# Reviewing a minibinder against a cupin domain

The starting design is an 89-residue minibinder that lies along an exposed strand of its target, a cupin type-2 domain-containing protein from Pseudomonadota (the sequence may cover just one domain).

Target: MTQIIAGTKTDFAIDPDILALLPTQGCIELQHDAAGKVHHFHTHPVDEILVVIRGRLTFRWEGGERVCTAGDKILLPAGTLHESEALDDAIYAIATRPPATIACNQGE

Starting binder: QNNDSLSIRIFFQKPKDAENGNYIAGIEEEEEDDNEMRILKYFLPKRLRRRVVRTAIRLLQQANSKRARRRVRRKMRRFLRRVRRELRQ

Modelled complex:
């Protein structure tokens, strides 16, 4: 269900994988959280892909908890209860796509 | 206190749904919360979408204080005005 894919990249690099997430139709949200910011437990009605660009972000969900850093990707299925906490200033991208494009067969 | 985040939201619309309509969607800018979050909507060709996202990421790396976040919003707004002018050509 929820999967965290470890990245290989450093701060400030525009990762080709982030550019590959750009939807032809849909939304991408670019978020900066100051250290200490918590987006308390909640869900979304659509699948999301979150990619950490800079900083340290603790991500908590039903399956566990992990500190994510630059290049890490979080595959977040619709309806997954989750929260995030910025351990320092963090920048991340959240991509959503139309349902037909987001429908993962497995492990996407 | 409540200036602890900044969000830039970018919407992409595919022209294929208007195949017989020659509508080219322009840039729409919406702000949800001037002190904490800024929401931007754009309907752009693919190459401009990449340029806007890359610029937004680069500017967000500078948003390390309340004053810096205000400067980032101003720079982003200026950049978007340039993009709008290009679309009107």

The binder's first strand pairs with the target backbone: L6 with target H32, I8 with target L30, I10 with target I28 and F12 with target G26. Binder S7 and R9 make polar contacts with target E29, and binder D4 forms a salt bridge with target K37. The binder's second helix covers a hydrophobic patch that includes target I14, L22, L30, I53 and I91.

All structures and outcomes here are computed, and no affinity has been measured. Each mutant is compared with the parent, the best design up to that point. Residues belong to the binder unless marked as the target's.

## 1. I57R and Q61R

Both replacements put arginine on the second helix, where I57 rests on target L30 and I53, and Q61 on target I91. The pair is predicted to diminish binding sharply. The model cannot place the mutant with confidence. Long, charged side chains probably suit this hydrophobic patch poorly, though either could be responsible.

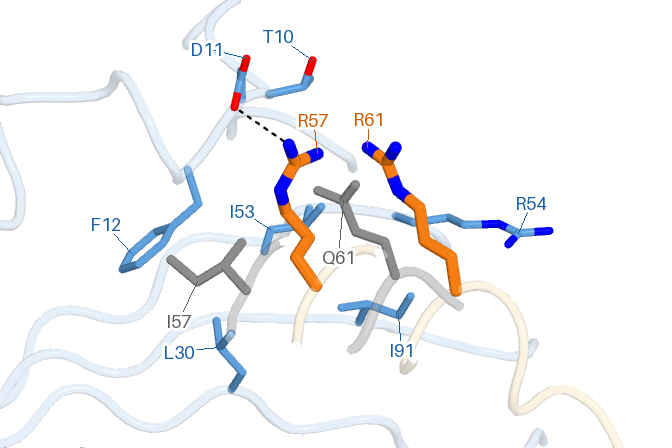
I57R and Q61R near target L30, I53 and I91, with old side chains gray, new ones orange and target residues blue. Dashes in these pictures mark polar contacts in a single prediction; the text counts only contacts that most of the models share.

## 2. F11Y, Y23Q and L60V

F11 lies against target C27, loop residue Y23 has no lasting target contact, and L60 meets target L30. The mutant is a predicted gain and becomes the parent.

Y11 keeps the contact with target C27, and Q23 stays out of the interface. V60 retains target L30 while adding packing and a backbone hydrogen bond with target H32. A56 also settles against target L30, and F12 against target Q25. The shorter valine may let the helix sit closer, but its effect is not isolated.

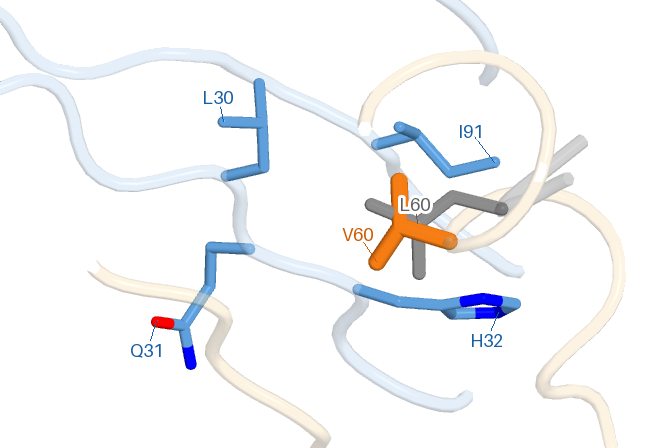
L60V with target L30, Q31, H32 and I91.

## 3. F12I, R49V and I57L

F12 ends the paired strand, covering target L22, P23, Q25 and I28. R49 grazes target P23 and T24, and I57 sits on target I18, L30 and I53. Together the replacements are expected to help, and all three carry forward.

I12 keeps the backbone bond to target G26 and packs only against target Q25. V49 has no persistent contact, while L57 holds target L30 and I53. S5 gains a hydrogen bond to target D33, but packing is lost overall, so the contacts do not explain the improvement.

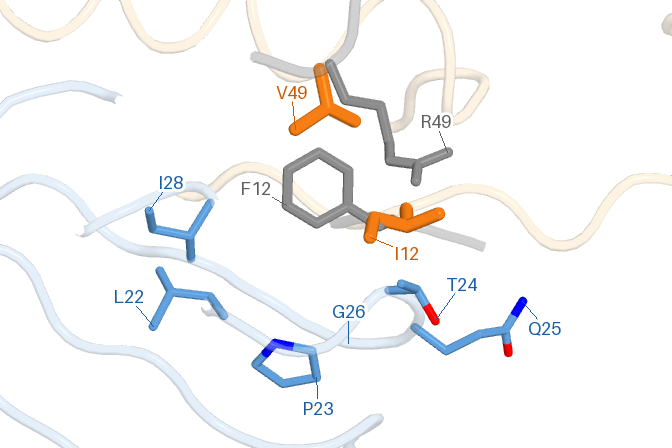
F12I and R49V beside target L22, the P23 to G26 loop and I28.

## 4. Y11F and E31D

Y11 rests on target C27, while E31, on the second strand, makes no regular target contact. The mutant is predicted to be neutral, and the parent stays. F11 touches the same cysteine and D31 remains uninvolved, suggesting that the tyrosine hydroxyl adds little.

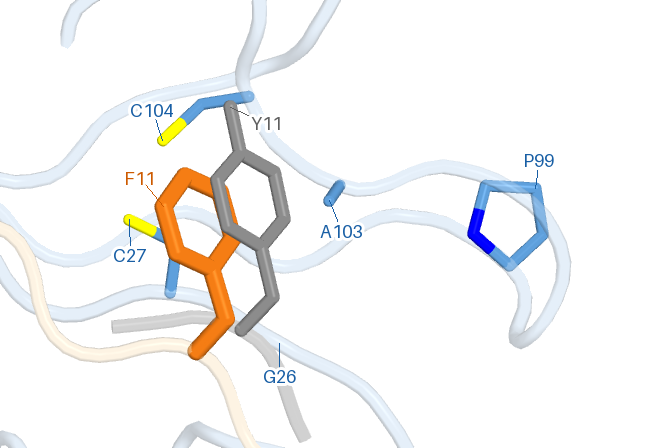
Y11F with target G26, C27, P99, A103 and C104.

## 5. L6I, A56R and Q62E

L6 pairs through its backbone with target H32. On the helix, A56 just reaches target L30, and Q62 has no stable contact. By the model, this mutant is far less likely to bind. No reliable pose emerges. Arginine may crowd the space beside target L30, although the branching of I6 could also disturb the strand.

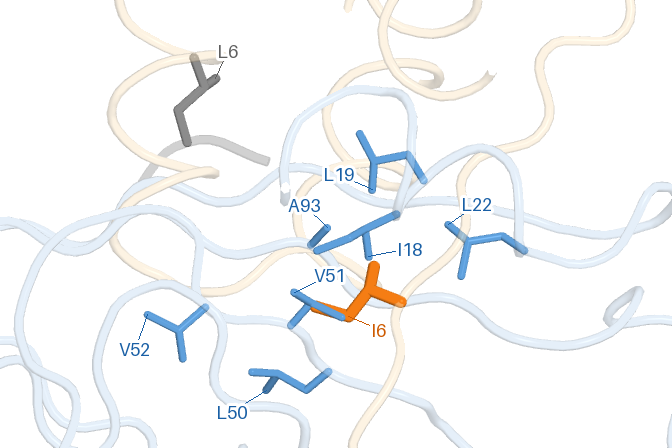
L6I, with the mutant laid onto the parent's pose and target I18, L19, L22 and A93 among the residues drawn.

## 6. I12H and Q61L

I12 touches target Q25 and bonds to the backbone of target G26, while Q61 lies on target I91. The replacements are expected to hurt.

H12 adds packing and a hydrogen bond to the backbone of target T24, L61 adds target F12, and S7 bonds to target Q31. However, V60 leaves target L30 and S5 loses its bond to target D33. The new contacts may come at the cost of how well the helix sits.

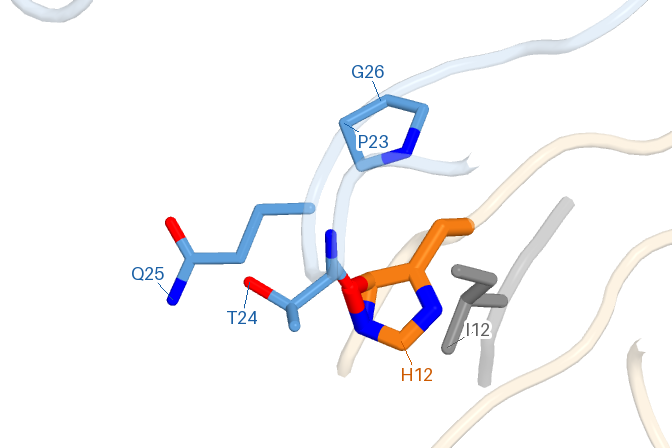
I12H beside target P23, T24, Q25 and G26.

## 7. D4G, Y11F and I39T

In the parent, D4 makes a backbone bond with target A34, Y11 covers target C27, and I39, on the third strand, has no consistent contact. Predicted binding is essentially unchanged, so none is kept.

G4 and F11 preserve those contacts, and T39 stays clear. R54 picks up target D15, while S5 loses its bond to target D33. The aspartate side chain appears dispensable, as fits a backbone contact.

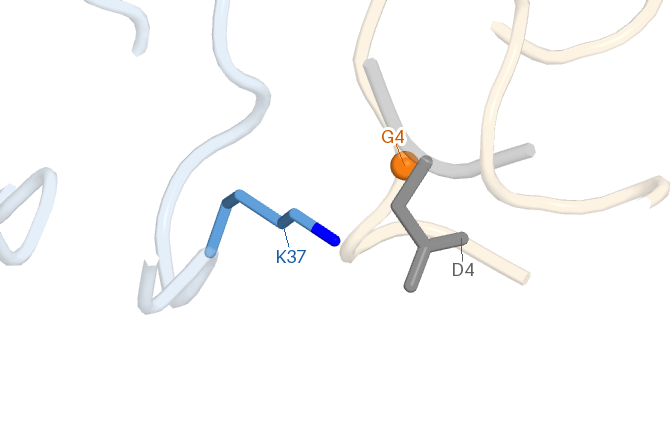
D4G next to target K37.

## 8. S7G and A56S

S7 packs against target E29 and hydrogen-bonds to it, while A56 brushes target L30. The result is a predicted loss.

G7 gives up target E29, and S56 still only brushes target L30, which V60 no longer packs against. Glycine removes a hydroxyl and tends to loosen a strand, while serine brings polarity to a hydrophobic patch. Either could contribute.

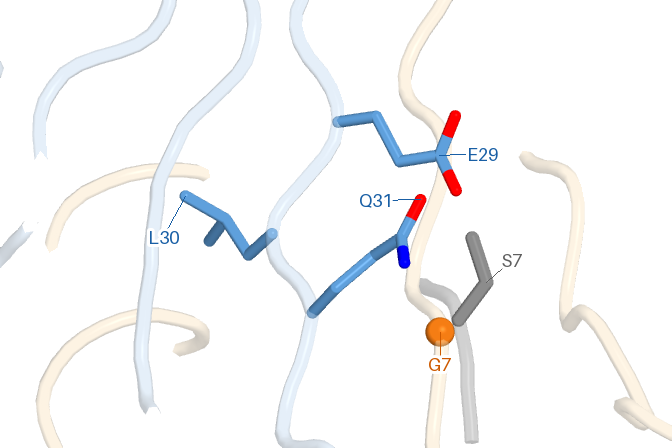
S7G across from target E29, L30 and Q31.

## 9. S7H, K46Q and V60A

S7 engages target E29, K46 skims target T24, and V60 packs against target L30 and H32, with a backbone bond to the latter. The combination is predicted to be strongly deleterious.

H7 keeps the bond to target E29 and adds packing on target Q31, and Q46 behaves much like the lysine. A60, however, retains only a faint touch on target H32. That lost anchor is the likeliest cause.

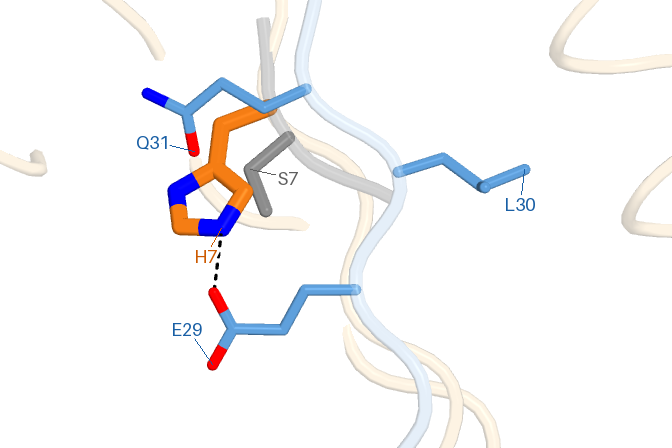
S7H with target E29, L30 and Q31.

## 10. I10Q, K46M and L57I

I10 pairs with the backbone of target I28, K46 lightly touches target T24, and L57 covers target L30 and I53. This set is expected to hurt badly.

The model finds no dependable pose. Isoleucine at 57 was compatible with the starting complex, so suspicion falls more on Q10, which puts a polar group into the strand opposite a hydrophobic target residue.

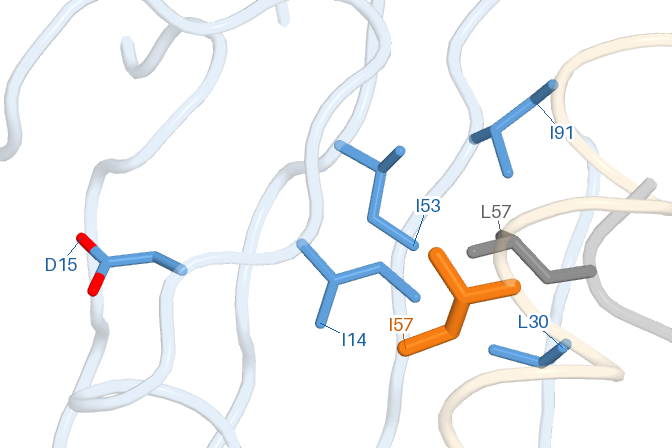
L57I among target I14, D15, L30, I53 and I91.

## 11. Y11R, Q61S and Q62E

Y11 packs against target C27 and Q61 against target I91, whereas Q62 has no regular partner. The mutant is predicted to diminish binding.

R11 only grazes target G26, C27 and C104, S61 makes slight contact with target H32 and I91, and E62 stays uninvolved. Thinner packing at 11 and 61 plausibly outweighs new contacts of K14 with target Q25 and V60 with target Q31.

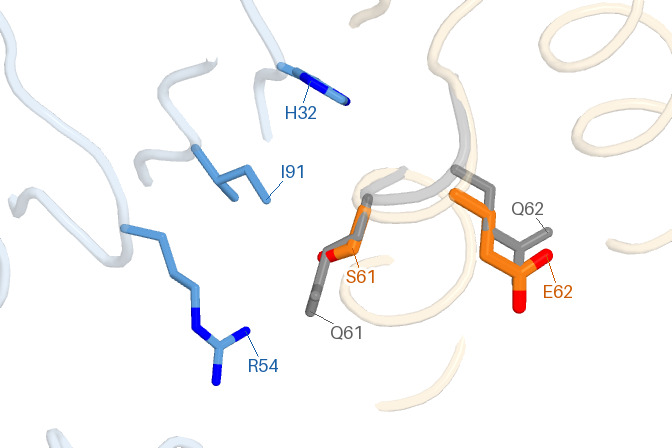
Q61S and Q62E near target H32, R54 and I91.

## 12. I10V, E36Q and A56K

I10 pairs with target I28, loop residue E36 makes a backbone hydrogen bond to target K37, and A56 sits at the edge of target L30. A large predicted loss follows.

The mutant's placement is too uncertain to read contacts from. Lysine at 56 may bring the same crowding and charge as arginine in mutant 5, but the other replacements cannot be excluded.

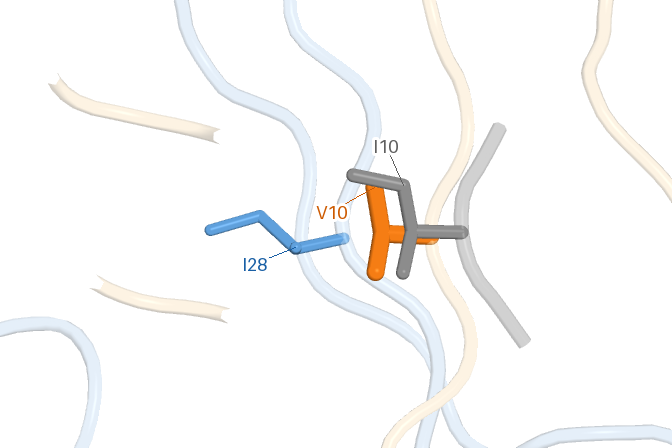
I10V opposite target I28.

## 13. L6Q and V53W

L6 bonds to the backbone of target H32, and V53, on the helix, lightly touches target L19, I28 and L30. The model rates this mutant much less likely to bind.

Q6 keeps its backbone bond. W53 packs against target I18, I28, L30 and A93 and bonds to the backbone of target F12, but the binder shifts. V60 loses its bond to target H32, and Q61 leaves target I91. The bulky ring probably displaces the helix, though polar Q6 may share the blame.

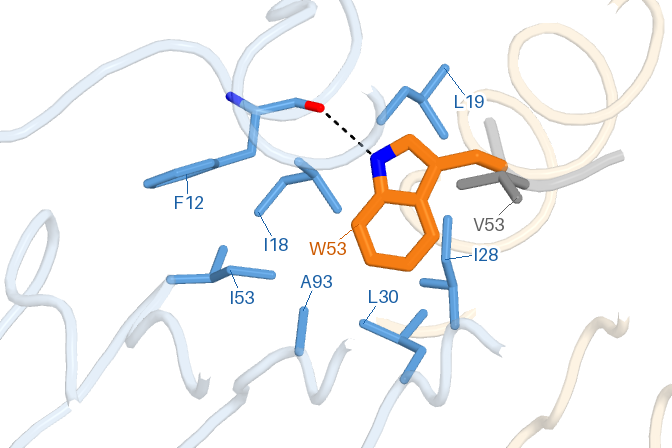
V53W among target F12, I18, L19, I28, L30, I53 and A93.

## 14. I8F and I10M

These strand isoleucines pair with target L30 and I28, respectively. Replacing both is predicted to be deleterious.

The backbone bonds survive, and M10 reaches target L30 while V60 loses its packing there. The new side chains may interfere with the helix's fit, and both lack the beta branching that favors a strand.

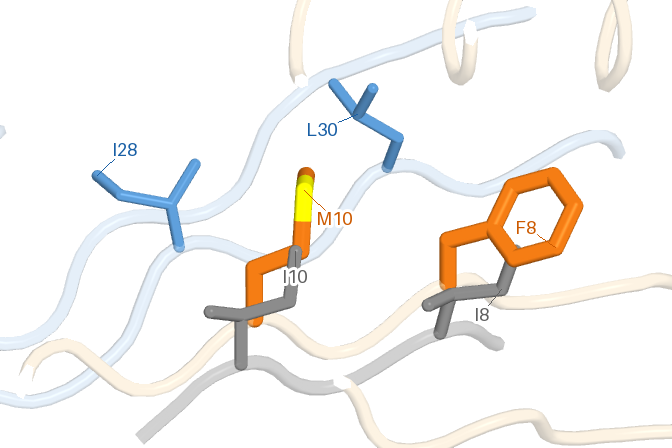
I8F and I10M with target I28 and L30.

## 15. R9E, M37I and A56L

R9 packs against target C27 and E29, forming a salt bridge with the glutamate. M37, on the third strand, skims target Q31 and H39, and A56 skims target L30. The mutant is predicted to diminish binding greatly.

E9 keeps its packing but puts a negative charge beside target E29, and S7 stops packing there. I37 and L56 make only marginal contacts, and V60 loses target L30. Charge repulsion is a likely cause, with crowding at 56 also possible.

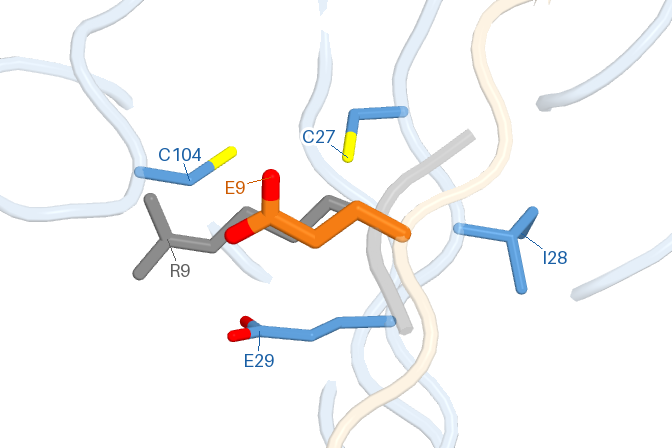
R9E facing target C27, I28, E29 and C104.

## 16. N3G and D4G

In the loop before the first strand, N3 has no sustained contact and D4 bonds to the backbone of target A34. The double glycine is predicted to boost binding and becomes the parent.

G4 keeps that bond, and G3 adds one with target A35, extending the backbone pairing. S5 loses its bond to target D33 but packs against target K37, while M37 gains target H39 and V60 gains target Q31. Glycine's flexibility may let the chain follow the target's loop. Mutant 7 included D4G and was neutral, which points to N3G or the pair.

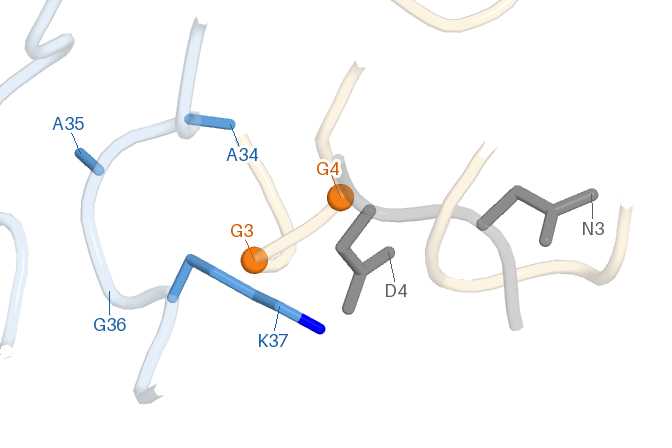
N3G and D4G along target A34, A35, G36 and K37.

## 17. K14P and Y42R

Loop residue K14 glances off target Q25, and Y42, on the third strand, has no lasting contact. The two replacements are expected to hurt.

P14 packs against target Q25, R42 remains uninvolved, and R54 gains a salt bridge with target D15. Meanwhile, I12 loses packing on target T24, M37 on target H39 and A63 on target H32. A stiffer loop or altered binder sheet may be responsible, but the contacts do not settle it.

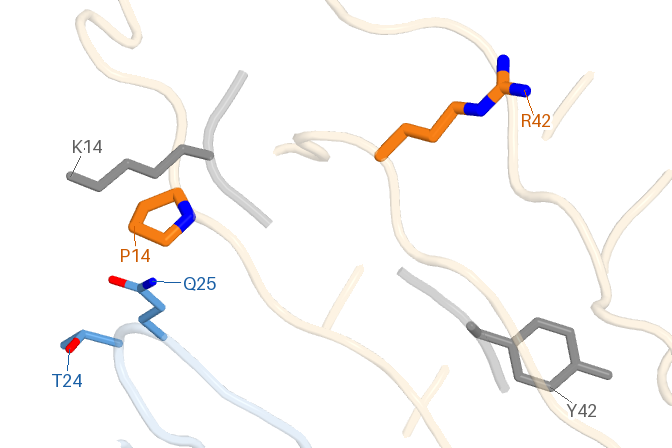
K14P and Y42R with target T24 and Q25, the parent laid onto the mutant's pose.

## 18. E36D, R50H and V60A

E36 lightly touches target K37, and R50, on the helix, lies across target L19 and L22. V60 packs against target L30 and Q31 and bonds through its backbone to target H32. The outcome is a steep predicted loss.

D36 loses its contact, and H50 keeps only target L19. A60 retains the backbone bond without the packing. V49 gains target L22 as V53 loses it. As in mutant 9, alanine seems too small at 60, though the shorter residue at 50 may also matter.

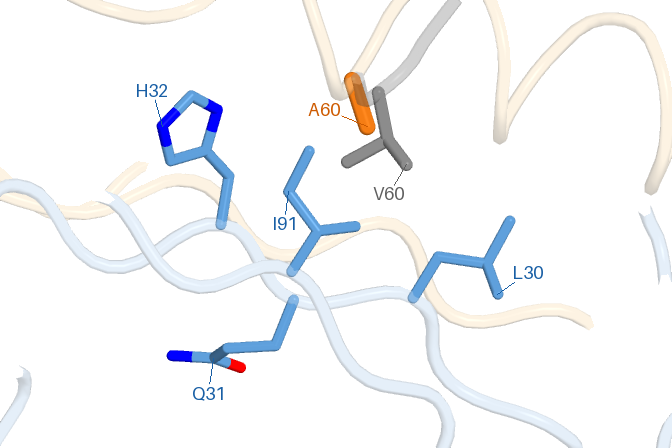
V60A with target L30, Q31, H32 and I91.

## What the predictions favor

The best design is mutant 16, which carries N3G, D4G, F11Y, F12I, Y23Q, R49V, I57L and L60V. It has a confidently modelled interface and is a large predicted gain over the start.

Final binder: QNGGSLSIRIYIQKPKDAENGNQIAGIEEEEEDDNEMRILKYFLPKRLVRRVVRTALRLVQQANSKRARRRVRRKMRRFLRRVRRELRQ

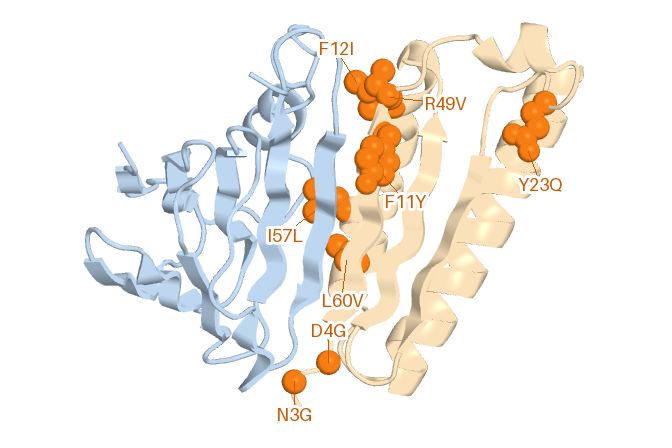
The whole final complex, with the target pale blue, the binder pale orange and side chains that differ from the start as orange spheres.

The predictions favor a binder strand whose backbone pairs with target G26, I28, L30 and H32, continuing to target A34 and A35 through glycines at 3 and 4. Along it, they favor leucine at 6 and isoleucine at 8, 10 and 12. Target E29 is best met by a hydrogen-bond donor at 7 and a positive charge at 9, and target C27 by either phenylalanine or tyrosine at 11.

On the helix, they favor moderately sized hydrophobic residues: valine at 53 against target L22, leucine at 57 against target I14 and L30, and valine at 60 against target L30 and Q31. Position 56 does best as alanine, while R50 and Q61 reach target L19, L22 and I91.

Most replacements were tested in groups, so individual preferences remain inferences. The predictions argue against a negative charge beside target E29, large or charged residues at 56, arginine at 57 and 61, glycine at 7 and alanine at 60. They also disfavor added bulk, such as tryptophan at 53, that gains local contacts while the helix loses its seat on the target.